# Changing a minibinder against Cas2

The target is CRISPR-associated endoribonuclease Cas2.

Target sequence: MFILISYDIPHDKRRSKIAKTLENFGKRVQYSVFECQLTDSQLADVRGRLTALVVPNEDSIRFYSLPKDAVTAMLILGHGVVTHDPSFYWTD

Starting binder: SNLSSVAQILMPLIEKMRREARQSDDRADIAFAKGKNLEYIEKYSAAGSLSPREADILLAELNKPN

All structures and binding effects here are computed predictions, not measurements.

## 1. M17->Y/K43->D/Y44->F

In the starting binder, our first reference, M17 rests against target Q30, K43 grazes target A70, V71 and W90, and Y44 lies on target L66 and P67. Our model suggests that these changes greatly hinder recognition. No reliable bound arrangement emerges, so contacts cannot explain the loss.

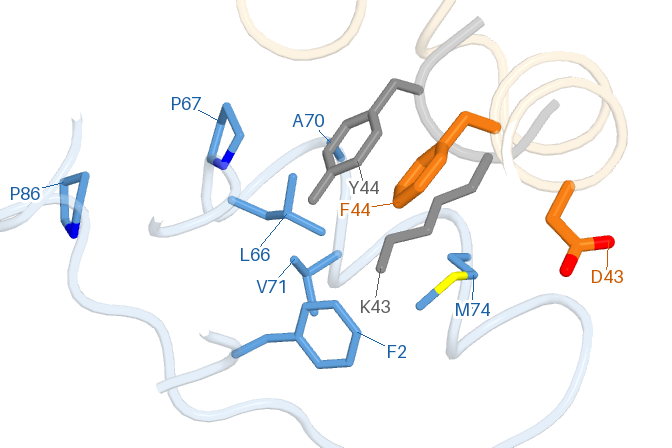
Y44->F/K43->D near target L66, P67 and A70, with old side chains gray, new ones orange and target residues blue. Only one of the repeated predictions is pictured each time, with dashes for its possible hydrogen bonds; the discussion ignores those that don't recur across predictions.

## 2. F32->Y/A33->S/K36->Y

Binder F32 and K36 touch target V29, and binder A33 meets target Q30. The predicted outcome is a large loss. Y36 hydrogen-bonds to target E35, but the binder shifts and its L13 loses target L4 and Q30. That displacement may outweigh the new bond.

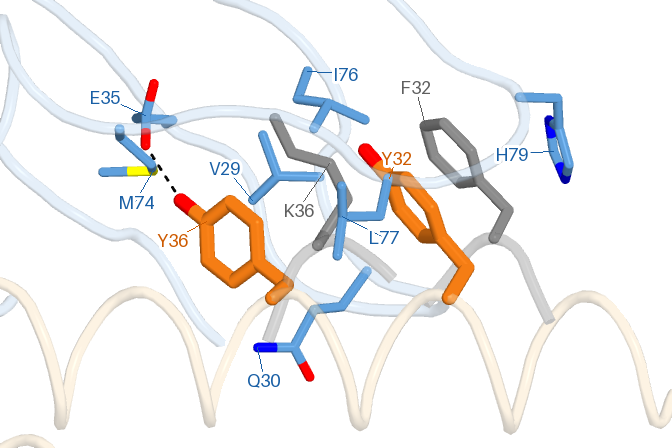
K36->Y/F32->Y near target V29, Q30 and E35.

## 3. P12->E/A33->S/S49->L

Binder P12 and S49 only brush target Y64 and P67, respectively, while A33 meets target Q30. Predicted binding is higher, and this becomes the reference. As the binder repositions, E12 forms a salt bridge with target R62 and a hydrogen bond with target Y64. S33 bonds to the target's Y31 backbone, and L49 covers target P67. Any of these could contribute.

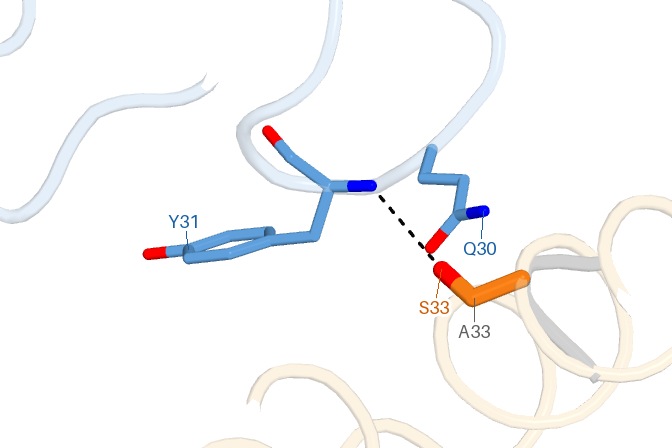
A33->S beside target Q30 and Y31, with the old binder laid onto the new pose.

## 4. Y40->R/A47->V

Binder Y40 touches target L4 and hydrogen-bonds to target E35, while A47 contacts target A70. The pair is classed as reducing predicted affinity. R40 makes a salt bridge with E35 but leaves L4, V47 has no lasting contact, and the shifted binder loses its S33 hydrogen bond. The charge pair apparently cannot compensate.

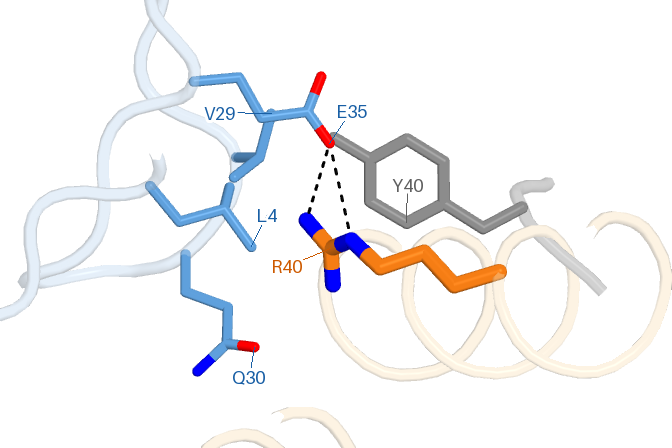
Y40->R near target L4 and E35.

## 5. L49->M

Binder L49, in a loop, sits against target P67. Our model suggests that methionine leaves recognition essentially unchanged, so leucine stays. M49 keeps that contact, and either nonpolar side chain seems adequate.

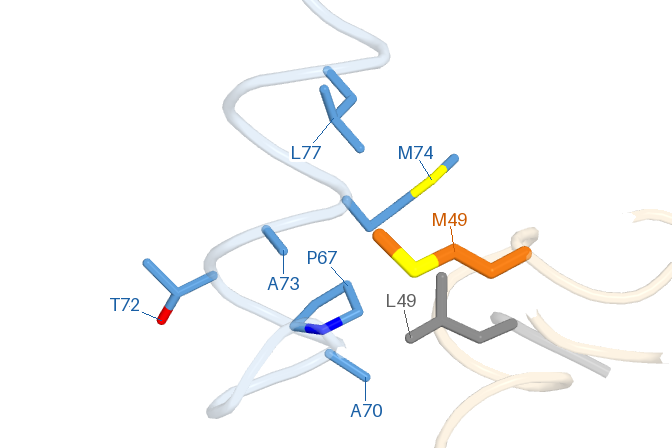
L49->M near target P67 and A70.

## 6. D29->A/G35->A

In the binder's second helix, D29 skims target Y31 and G35 makes no persistent contact. The predicted outcome is a gain, and both changes enter the reference. A29 settles against the Y31 ring, while A35 stays off the target. Removing a charge beside the ring may help, as may alanine's preference for helices, but the effects are not separated.

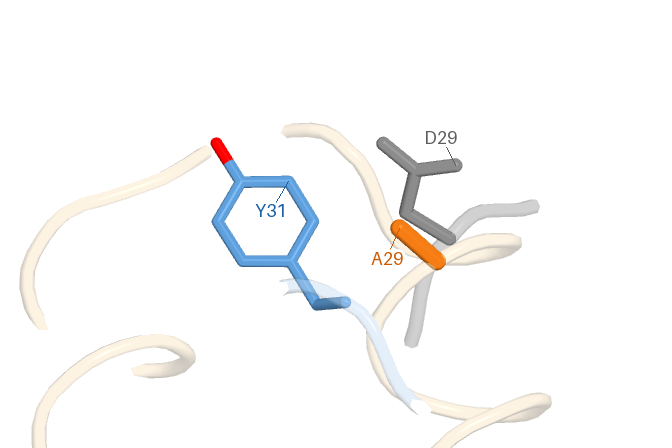
D29->A beside target Y31.

## 7. Y44->L

Binder Y44 lies against target P67 and hydrogen-bonds to its backbone. With leucine, predicted binding is higher, giving a new reference. L44 contacts target A70 and M74, and a shift brings binder Y40 and K43 onto M74 too. The smaller side chain probably lets the helix nestle into this nonpolar patch.

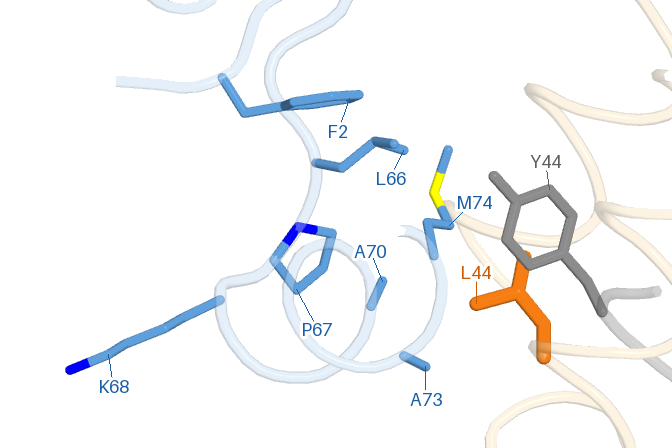
Y44->L among target P67, A70 and M74.

## 8. S33->K

Binder S33 touches target Q30 and bonds to the target's Y31 backbone. Lysine is classed as sharply reducing predicted affinity. The model finds no dependable placement for the binder. A long, charged side chain plausibly cannot fit where serine sits so close to the backbone.

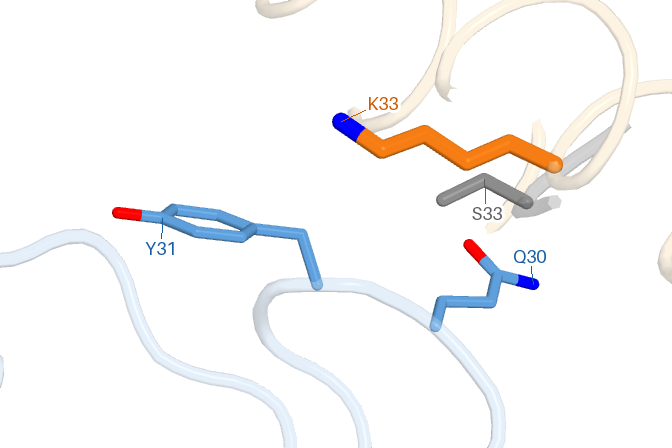
S33->K beside target Q30 and Y31.

## 9. K16->R/Y40->H

Binder K16 touches target S6 and hydrogen-bonds to target S32 and the Y7 backbone. Binder Y40 bonds to target E35 and touches target M74. Our model suggests that the pair severely hinders recognition. R16 keeps the backbone bond but approaches positively charged target R62. H40 loses E35, as does binder K36. Both repulsion and lost bonds could matter.

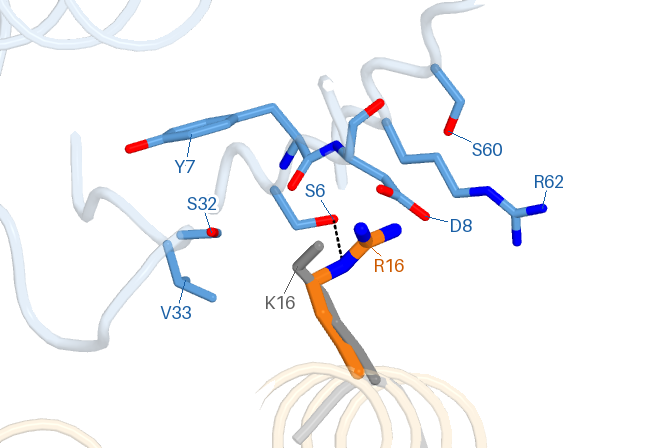
K16->R near target S6, Y7, D8 and R62.

## 10. E12->Y/E20->S

Binder E12 engages target R62 and Y64, while E20 lies against target Y31 and bonds to target S32. The predicted outcome is a large loss. Y12 hydrogen-bonds to target S6 and D8 but gives up the salt bridge, and S20 hardly reaches Y31. Losing the charge pair, the ring contact or both may be responsible.

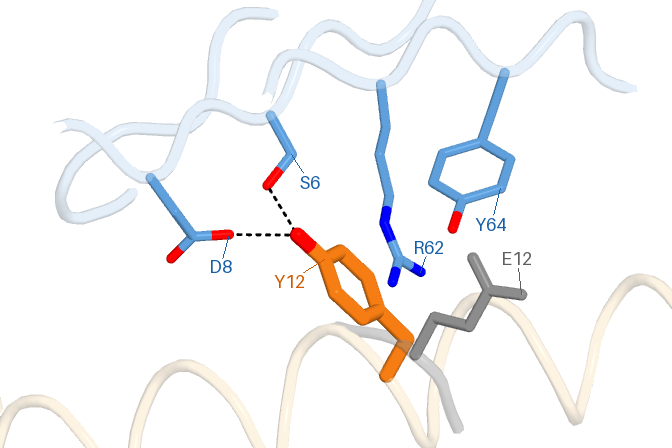
E12->Y among target S6, D8, R62 and Y64.

## 11. E20->F/A29->M/F32->V

Binder E20 and A29 flank target Y31, with E20 also bonding to target S32. Binder F32 covers target V29 and Q30. Predicted binding is steady, and the reference stands. F20 and M29 retain Y31, though the bond disappears and V32 only grazes V29. Covering Y31 may matter more than that bond, although opposing effects could cancel.

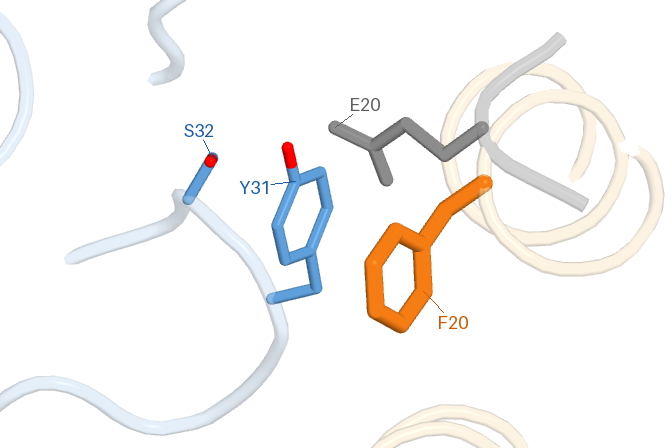
E20->F beside target Y31 and S32.

## 12. A29->R/Y40->H

Binder A29 touches target Y31, and Y40 engages target E35 and M74. The pair is classed as strongly reducing predicted affinity. R29 keeps Y31 and H40 keeps M74, but binder positions 36 and 40 both lose E35. This echoes design 9 and casts suspicion on histidine, though it is never tested alone.

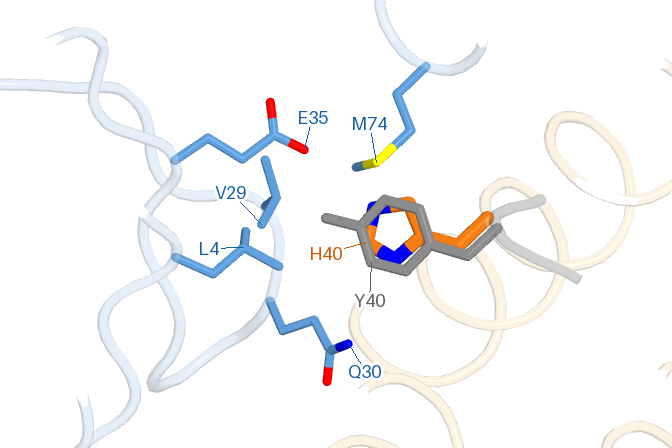
Y40->H near target E35 and M74.

## 13. L49->K

Binder L49 now rests on target D69 and A70. Our model suggests that lysine hinders recognition. K49 keeps both contacts and adds a salt bridge with D69, so the contacts alone do not explain the loss. Perhaps the bridge fails to repay the cost of stripping water from the charges.

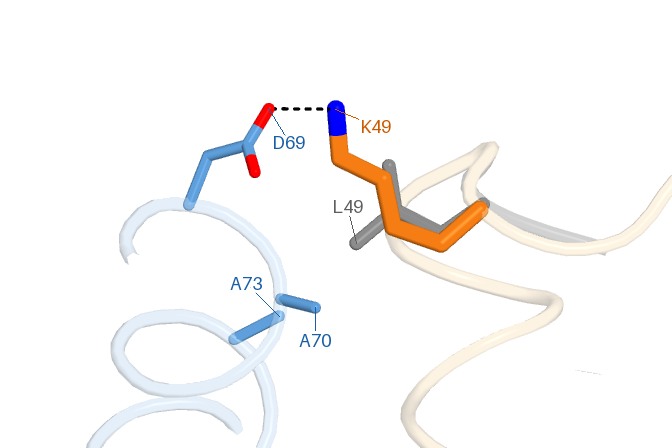
L49->K near target D69, A70 and A73.

## 14. L13->F

Binder L13, in the first helix, touches target V33. The predicted outcome is a wash, and leucine stays. F13 also reaches target L4 and Y64, but binder E12 loses its packing against Y64, possibly an even trade.

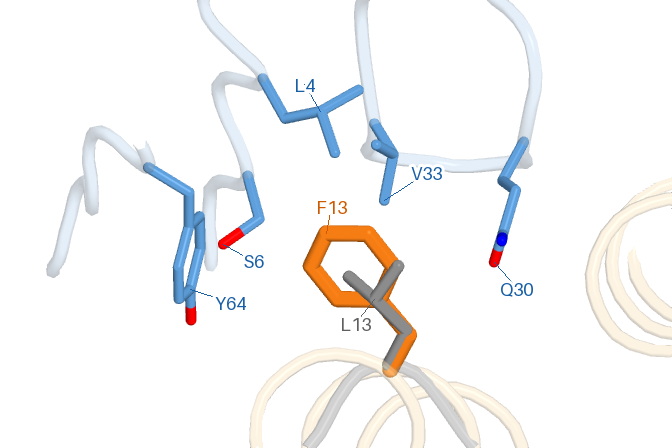
L13->F among target L4, V33 and Y64.

## 15. S33->V/K36->Y/L49->R

Binder S33 bonds to the target's Y31 backbone, K36 forms a salt bridge with target E35, and L49 touches target D69 and A70. Predicted binding is much lower. The binder shifts, V33 cannot make serine's bond, and Y36 replaces the bridge with a hydrogen bond. R49 pairs with D69, but as with lysine, that pairing seems insufficient.

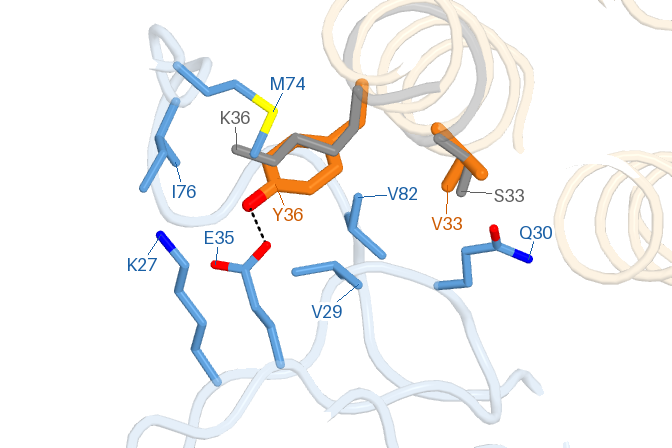
K36->Y/S33->V near target V29, Q30 and E35, with the old binder laid onto the new pose.

## 16. E20->Q/K36->L/A46->V

Binder E20 engages target Y31 and S32, K36 spans target V29, Q30 and E35, and A46 has no stable contact. The set is classed as greatly reducing predicted affinity. Q20 loses S32, L36 loses E35, V46 adds no contact, and the binder moves. Since design 11 tolerates losing the S32 bond, the missing salt bridge is the likelier cause.

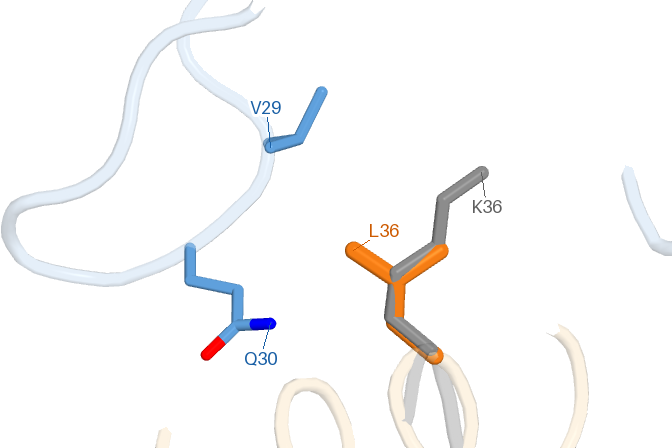
K36->L beside target V29 and Q30, with the old binder laid onto the new pose.

## 17. S33->L/K36->Y/A47->V

Binder S33 bonds to the target's Y31 backbone, K36 pairs with target E35, and A47 brushes target A73. Our model suggests that these changes badly hinder recognition. L33 touches Y31, Y36 hydrogen-bonds to E35 and V47 meets A73, but the backbone bond and salt bridge vanish. Added bulk may drive the accompanying shift, which pulls binder F32 off target V29 and Q30.

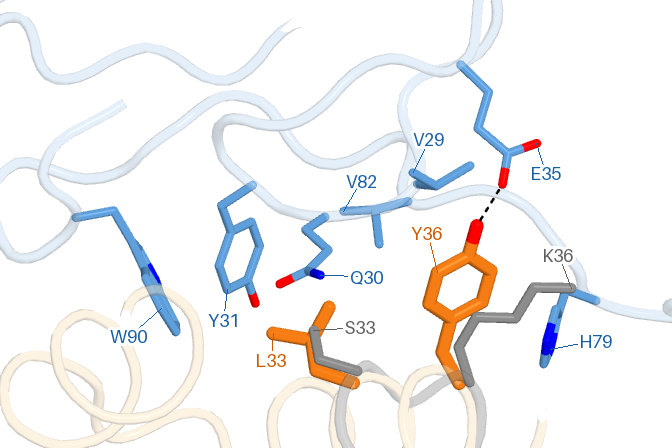
K36->Y/S33->L near target V29, Q30, Y31 and E35, with the old binder laid onto the new pose.

## 18. K43->D

Binder K43 touches target M74 and bonds to its backbone. The predicted outcome is a wash, so lysine stays. D43 only skims target A73, M74 and L77, suggesting that lysine's contacts are dispensable here. This hints that the other changes drive the loss in design 1, though the background differs.

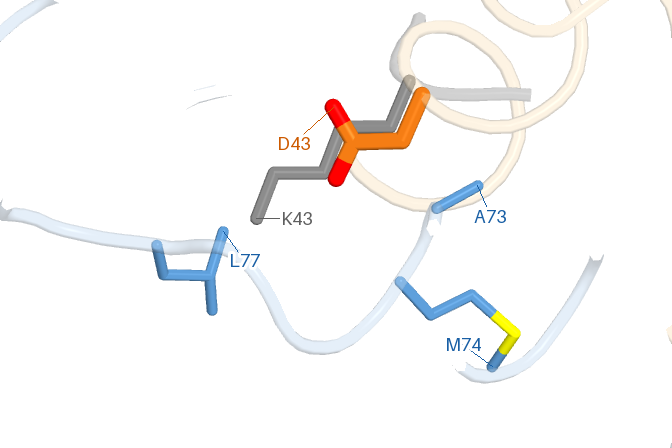
K43->D near target A73, M74 and L77.

## The resulting binder

The best binder is design 7, carrying P12->E/D29->A/A33->S/G35->A/Y44->L/S49->L. It is predicted to bind far better than the start, with a confidently modelled interface.

Final sequence: SNLSSVAQILMELIEKMRREARQSDDRAAIAFSKAKNLEYIEKLSAAGLLSPREADILLAELNKPN

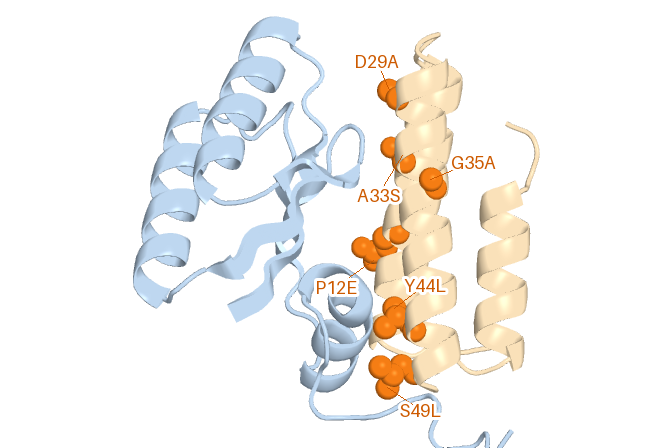
The final complex, with the target pale blue, the binder pale orange and changed side chains as orange spheres.

## What this target wants

On the binder's first helix, the predictions favor glutamate at 12 facing target R62 and Y64, lysine at 16 by target Y7 and S32, and leucine or phenylalanine at 13 against target V33. Binder positions 20 and 29 cover target Y31, with glutamate and alanine in the best design. Binder V6, I9 and N37 also make contacts but are never varied.

On the second helix, they favor a small serine at 33 against the target's Y31 backbone, with lysine at 36 and tyrosine at 40 holding target E35. Beyond these, they favor leucine at 44 on target A70 and M74, and a nonpolar residue at 49. Binder position 43 appears tolerant.

The predictions argue against bulk at 33, positive charge at 49, and replacing K36 or Y40. Evidence for 12, 16, 20, 29, 36 and 40 comes only from combined changes, so it is less certain. Added contacts, even salt bridges, do not by themselves ensure better predicted binding.